Sequence edits in a minibinder for a DUF3718 protein

Our target is a DUF3718 domain-containing protein from Echinimonadaceae.

Target sequence: MNKVCLTVAAATMGMASVATSTAAMDPYVENALVDICLSSQSNRVHTFKTTVASYRIDMQLVANNVVCNGEDIGSFAAEAGADRTANYIRSKQEGYVEVHDIAQKLAVTVPQA

Starting binder sequence: SKEERAYVFVKQMKANQSPATIDLFVNILVGFEVSLDTVLEAAKEVGVSESLKKRIIKRYKELKKKFDQ

Folding the sequences together gives this model.
């Protein structure tokens, strides 16, 4: 049993995204952000908060920096009709009103239904 | 392992040094209970700038304090 060999074999599936493509986001992190985007459409603030907390990610980071299908997560929720979730997200963006200047966003593509 | 995760995440942060990216990966490292020492060892191995290293340390300590409350 060689610990290095087992670890390399287990990580080989992730290699396809890193080795053959551009600097793609780590799959675990990408899945976390996709899950967060999907939960923002639930219009259930508790569900959204629980999802973000399950990944131990700061809510203000999510509100200010996550982009779902090319839209900030607040707008993404609002377009899905999730007005309660969208309003909650907007409330977490307070404290910095000039967020449009941030070109360095955490963008994910959410699978379409 | 935690060491492999730290290496991958630090490499990702080196490739995209936006504040949002750094905050995200550091958030998850703290959530996985990866020690700061492990993260800094990965930073040496990846070869990050001093500026990036300092930002990682600052954010790690802020988030750990927040999560420990």
């Amino acid at each position: 049993m060689n610990k290095v060999c087992l670890t390399v074999a287990a990580a080989t599936m992730g290699m396809a995204s890193v080795a053959t493509s551009t600097a793609a986001m780590d799959p675990y992190v990408e899945n976390a952000l996709v899950d967060i985007c999907l939960s923002s459409q639930s219009n259930r603030v508790h569900t959204f908060k629980t999802t973000v907390a399950s990944y131990r990610i700061d809510m203000q980071l999510v509100a200010n920096n996550v982009v779902c299908n090319g839209e900030d997560i607040g707008s993404f929720a609002a377009e899905a009709g999730a007005d309660r979730t969208a309003n909650y997200i907007r409330s977490k963006q307070e404290g910095y009103v000039e967020v449009h200047d941030i070109a360095q966003k955490l963008a994910v593509t959410v699978p379409q239904a | 392992s935690k060491e492999e995760r730290a290496y991958v995440f630090v490499k990702q942060m080196k490739a995209n040094q936006s504040p949002a990216t750094i905050d995200l990966f550091v958030n998850i490292l703290v959530g996985f209970e990866v020690s700061l020492d492990t993260v800094l060892e990965a930073a040496k191995e990846v070869g990050v700038s001093e500026s990036l290293k300092k930002r990682i340390i600052k954010r790690y300590k802020e988030l750990k304090k927040k999560f420990d409350q």

Every structure and binding outcome we discuss comes from computation, with no laboratory measurement behind it.

1. We begin with T21V, in helix 2 of the binder, which is predicted to be tolerated. The starting design cannot be placed reliably on the target, so we have no old contacts to compare. With a methyl replacing the hydroxyl, Val21 only grazes target Leu106, perhaps too lightly to matter. The starting design remains the parent sequence, our best so far and the basis for the next candidate.

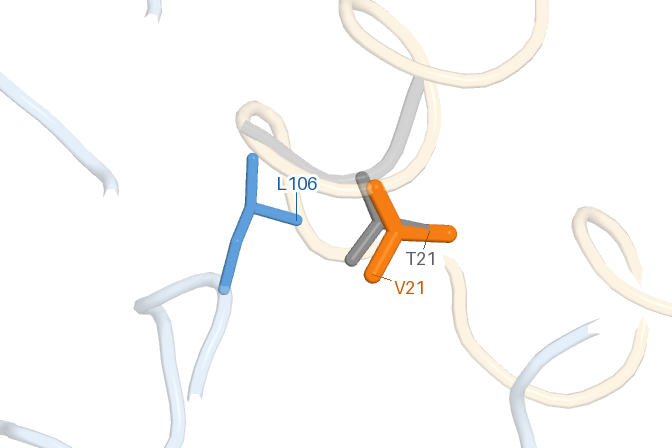
T21V beside target Leu106, with the old side chain gray, the new one orange and the target blue. Throughout, dashed lines are the polar contacts of just the one model drawn; the text counts only contacts that most of the models share.

2. Next we pair Q12V with A15Q in helix 1, and predicted affinity decreases. One position loses an amide while the other gains one. Neither this candidate nor its parent has a dependable placement, so contacts cannot explain the decline or assign it to either edit. We drop both.

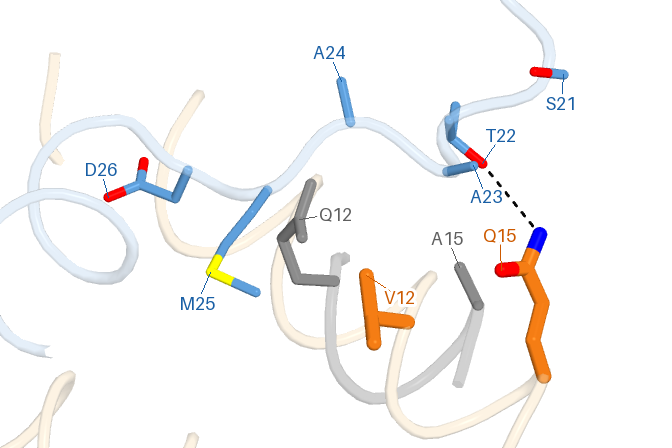
Q12V and A15Q, with target residues Ser21 through Asp26.

3. F25I, in helix 2, is expected to hurt. Trading a flat aromatic ring for a smaller, branched side chain may remove useful surface, but the binder's position is uncertain both before and after. The parent sequence keeps Phe25.

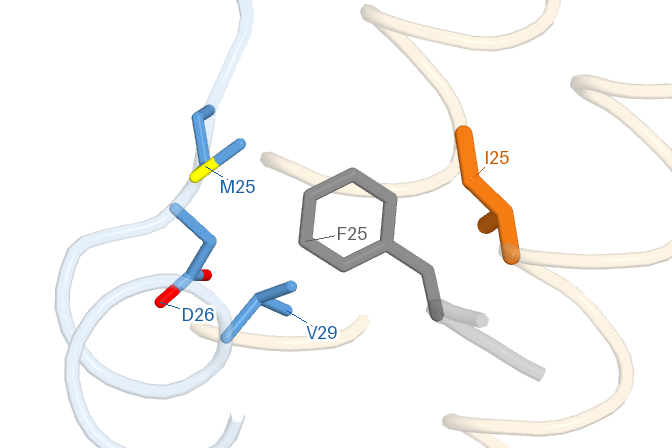
F25I, with target Met25, Asp26 and Val29.

4. The same swap further along that helix, F32I, leaves predicted affinity essentially unchanged. Ile32 rests against the ring of target Tyr28, a reasonable partner for a nonpolar side chain. We cannot tell what Phe32 touches in the parent, and with no advantage in replacing it, it stays.

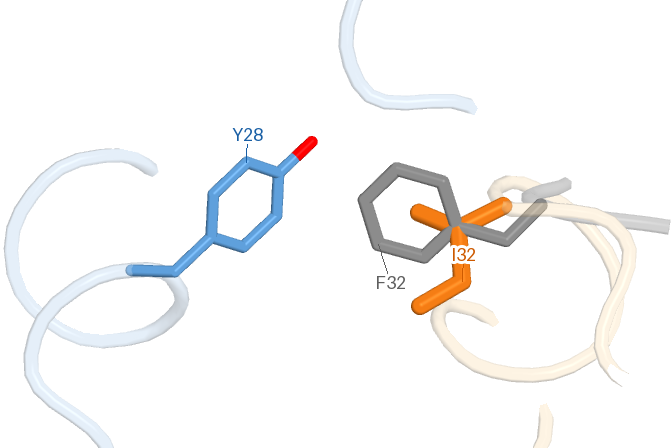
F32I, with target Tyr28.

5. Together, E4H and R5P in helix 1 are predicted to be damaging. Both remove a charged side chain, and proline, lacking a backbone amide hydrogen, may disturb the helix. That is conjecture, since the edits are not separated and neither complex is reliably modelled. Neither edit is kept.

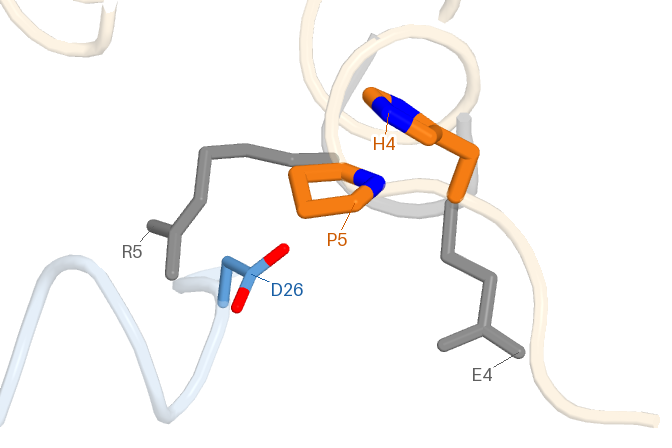
E4H and R5P, with target Asp26 and the old binder overlaid on the new pose.

6. With V8R, also in helix 1, predicted affinity increases. Val8 has no contacts we can trust, whereas Arg8 forms a salt bridge with Asp26 in a target loop. A long, positive side chain reaching that carboxylate plausibly helps anchor the binder. This candidate becomes the parent sequence.

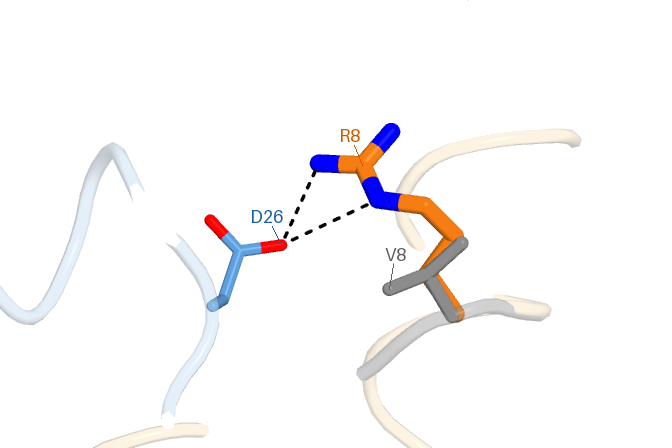
V8R, with target Asp26.

7. F32Y, in helix 2, is predicted to be tolerated, without benefit. Phe32 now lies against target Tyr28. Tyr32 keeps that contact, adds a hydrogen bond to the same residue and reaches target Arg56. The cost of taking a hydroxyl out of water may offset these additions. We stay with Phe32.

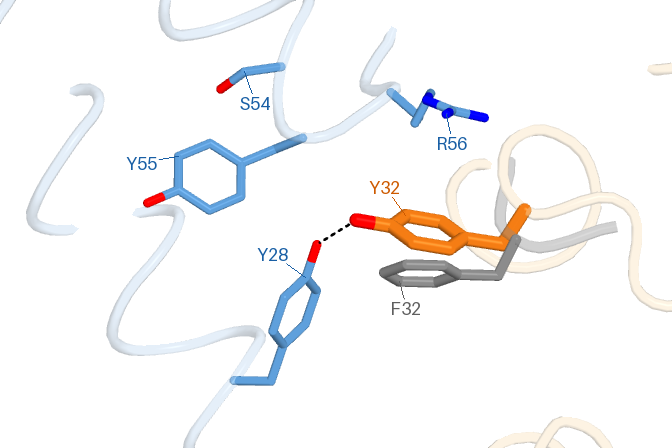
F32Y, with target Tyr28, Ser54, Tyr55 and Arg56.

8. Next door, G31Q makes predicted affinity decrease sharply. Gly31 hydrogen bonds through its backbone to target Arg56, but with glutamine the binder has no well-defined placement. Glycine probably permits a close approach that a long side chain obstructs. The parent sequence stands.

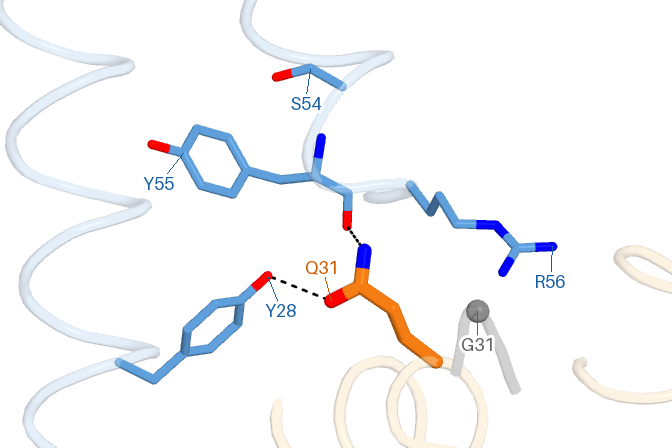
G31Q, with target Tyr28, Ser54, Tyr55 and Arg56.

9. Back in helix 1, Q12R is expected to hurt. Gln12 lies against target Met25 and Asp26 and hydrogen bonds to the latter's backbone. With Arg12, the modelled arrangement becomes uncertain. Despite the nearby acid, another positive charge one turn from binder Arg8 may be unwelcome. Gln12 remains.

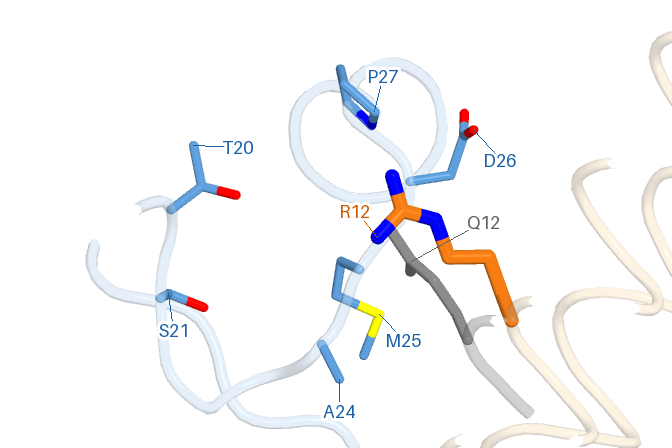
Q12R, with target residues including Ala24, Met25, Asp26 and Pro27.

10. Combining F25Y and N27S in helix 2 is predicted to be highly advantageous. Like Phe25, Tyr25 touches target Val29, but it also leans on target Asp26 and hydrogen bonds to its backbone. Asn27 contacts target Ile57 and bonds to the backbone of target Asp58; the smaller Ser27 gives up that packing and bonds to the target backbone at Arg56 and Asp58. Elsewhere, binder Phe32, Leu63 and Lys66 gain contacts with target Arg56, Asp58 and Gln60, respectively, while binder Gln12 loses its hydrogen bond and binder Ile28 leaves target Val29. Hydroxyls may suit these loop backbones, though we cannot credit either edit alone. Both enter the parent sequence.

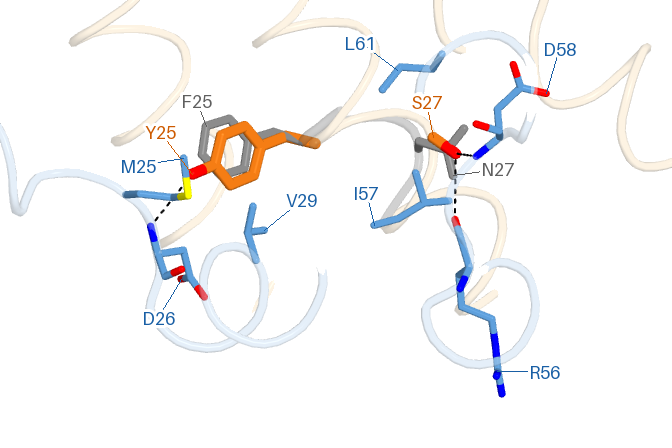
F25Y and N27S, with target residues including Asp26, Val29, Arg56, Ile57 and Asp58.

11. For P19F, in helix 2, predicted affinity decreases. Pro19 has no consistent partner, while Phe19 meets target His100. However, binder Leu63 loses target Asp58, and binder Lys66 loses its hydrogen bond to target Gln60. Accommodating the ring may tilt helix 4 away from the target. We keep proline.

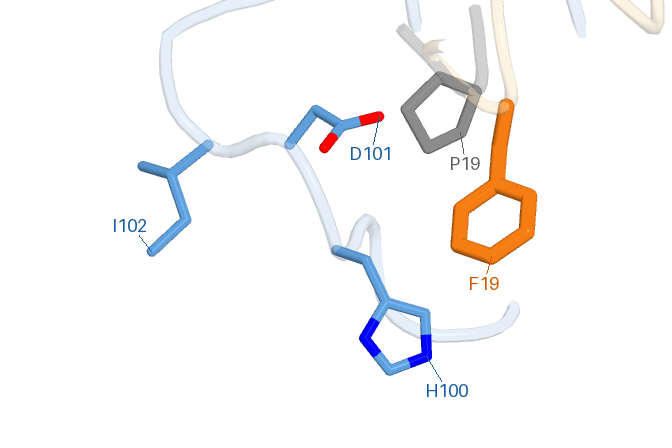
P19F, with target His100, Asp101 and Ile102.

12. I28M, in the same helix, is expected to help. Ile28 touches target Tyr28 and Ile57, and Met28 holds both while extending to target Val29. Binder Phe32 meanwhile exchanges target Tyr28 for Tyr55. Methionine's flexible, unbranched chain seems to follow this hydrophobic surface more closely, and we carry it forward.

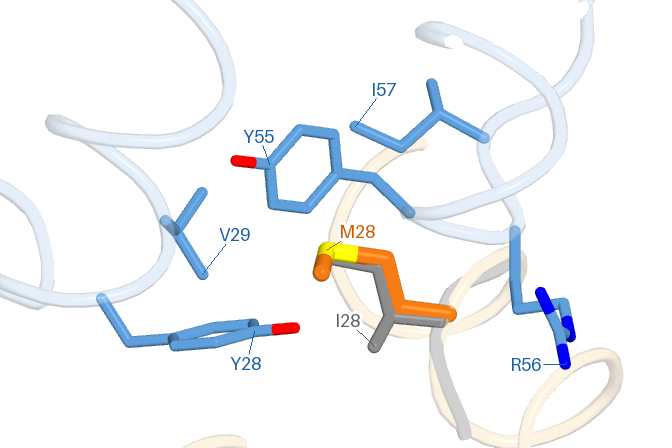
I28M, with target Tyr28, Val29, Tyr55, Arg56 and Ile57.

13. At that same position, M28L is predicted to be severely damaging. Leu28 contacts target Arg56 and Ile57 but lacks methionine's hold on target Tyr28 and Val29. Although binder Phe32 regains target Tyr28, binder Leu24 loses target Leu33, and binder Ser27 loses its bonds to the target backbone. Since isoleucine also trails methionine, reach and shape probably matter beyond hydrophobicity. Met28 stays.

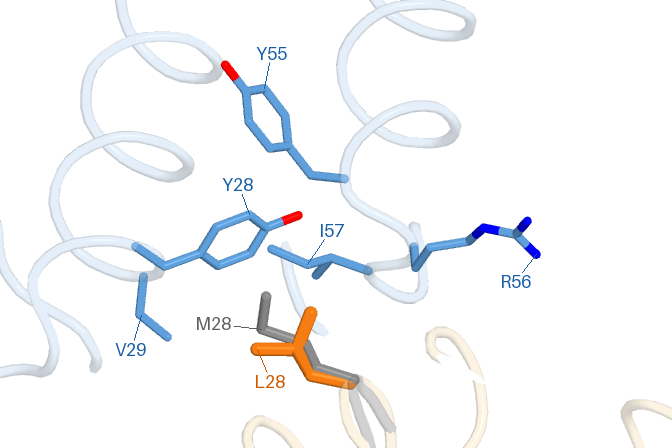
M28L, with target Tyr28, Val29 and Tyr55 through Ile57, and the old binder overlaid on the new pose.

14. Moving to helix 4, we have L63F, and predicted affinity increases. In the current parent, Leu63 makes no persistent contact, whereas Phe63 settles against target Asp58. The larger ring may span the gap to that loop better. Notice that binder Ser27 loses its hydrogen bonds here too, which suggests they are dispensable. Phe63 joins the parent sequence.

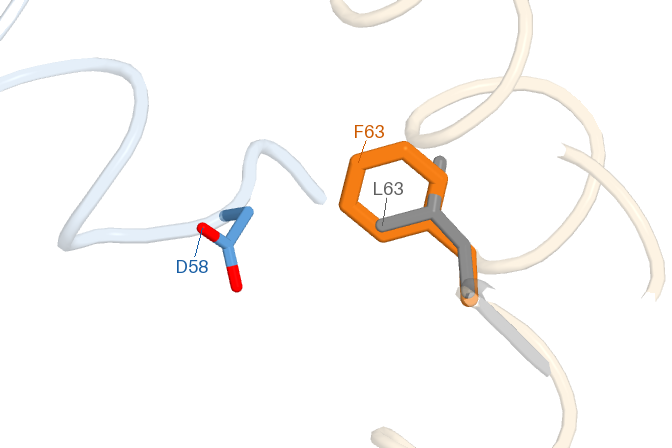
L63F, with target Asp58.

15. Q12M, in helix 1, leaves predicted affinity about level. Methionine lies against target Met25 and Asp26 just as glutamine does, and binder Ser27 recovers a bond to the backbone of target Asp58. An uncharged side chain of about this length appears sufficient, with or without an amide. The parent sequence retains Gln12.

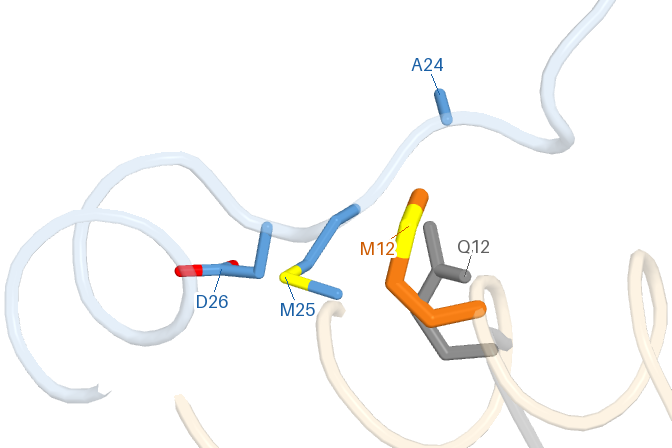
Q12M, with target Ala24, Met25 and Asp26.

16. In helix 2, S27K is expected to hurt considerably. Ser27 only brushes target Arg56, Ile57, Asp58 and Leu61. Lys27 presses against that aspartate with no modelled salt bridge, while binder Asp23, Leu24 and Phe63 lose target Leu61, Leu33 and Asp58, respectively. The long side chain may wedge the surfaces apart. We keep serine.

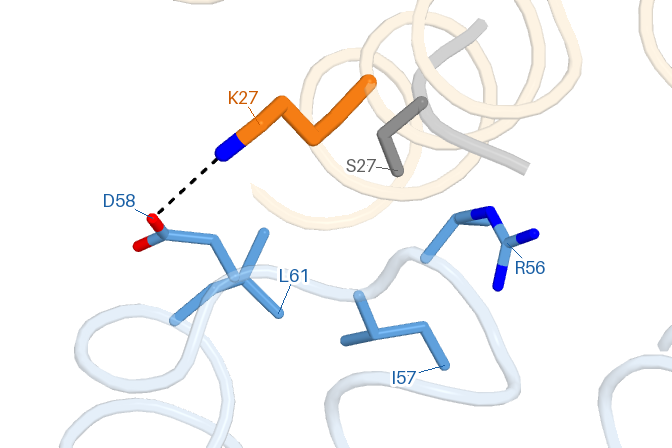
S27K, with target Arg56, Ile57, Asp58 and Leu61.

17. With R8Y, in helix 1, predicted affinity decreases steeply. Tyr8 touches and hydrogen bonds to target Asp26, but arginine's salt bridge is gone. Binder Phe9 also loses that aspartate, and binder Phe32 loses target Tyr28 and Tyr55, although binder Ser27 regains a bond to the target backbone. Arginine outperforms both valine and tyrosine here, pointing to charge pairing as the likely reason. Arg8 stays.

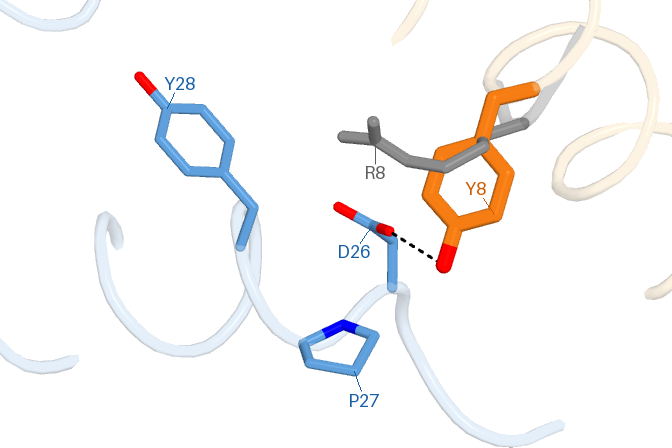
R8Y, with target Asp26, Pro27 and Tyr28.

Our best design overall is candidate 14, which carries V8R, F25Y, N27S, I28M and L63F. Its predicted affinity is far above that of the start, and its interface is modelled with confidence.

Final binder sequence: SKEERAYRFVKQMKANQSPATIDLYVSMLVGFEVSLDTVLEAAKEVGVSESLKKRIIKRYKEFKKKFDQ

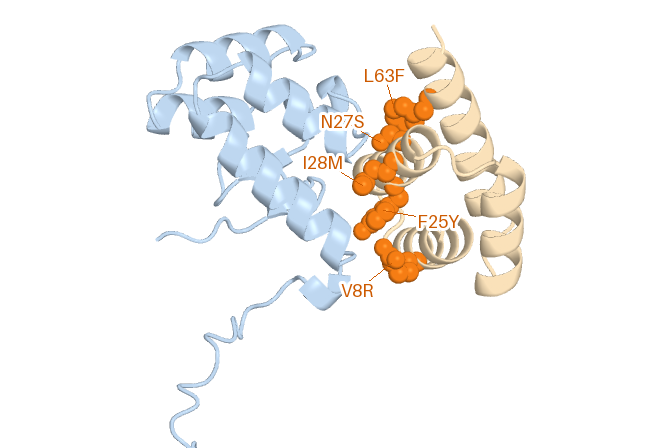
The final complex, with the target pale blue, the binder pale orange and the side chains that differ from the start as orange spheres.

So what does this target want from a binder? Around target Asp26, the predictions favor a positive charge, supplied by binder Arg8, with the binder's aromatic Phe9 and an uncharged glutamine or methionine at position 12 alongside. They also favor a ring at binder position 25, where tyrosine bonds to the target backbone, though its benefit is seen only together with Ser27.

At the hydrophobic center, they favor binder Leu24 against target Val29, Leu33, Ile57, Leu61 and Leu106, and a flexible binder Met28 across target Tyr28, Val29 and Ile57. Along the target loop holding Arg56 and Asp58, they favor small residues at binder positions 27 and 31. Binder Phe32 covers the nearby tyrosines, at a position that appears more forgiving. From helix 4, binder Phe63 and Phe67 rest on target Asp58, while binder Lys66 pairs with its charge.

The predictions argue against losing the charge at binder position 8, adding arginine at 12 or phenylalanine at 19, using branched aliphatic residues at 25 or 28, and crowding 27 or 31 with long side chains.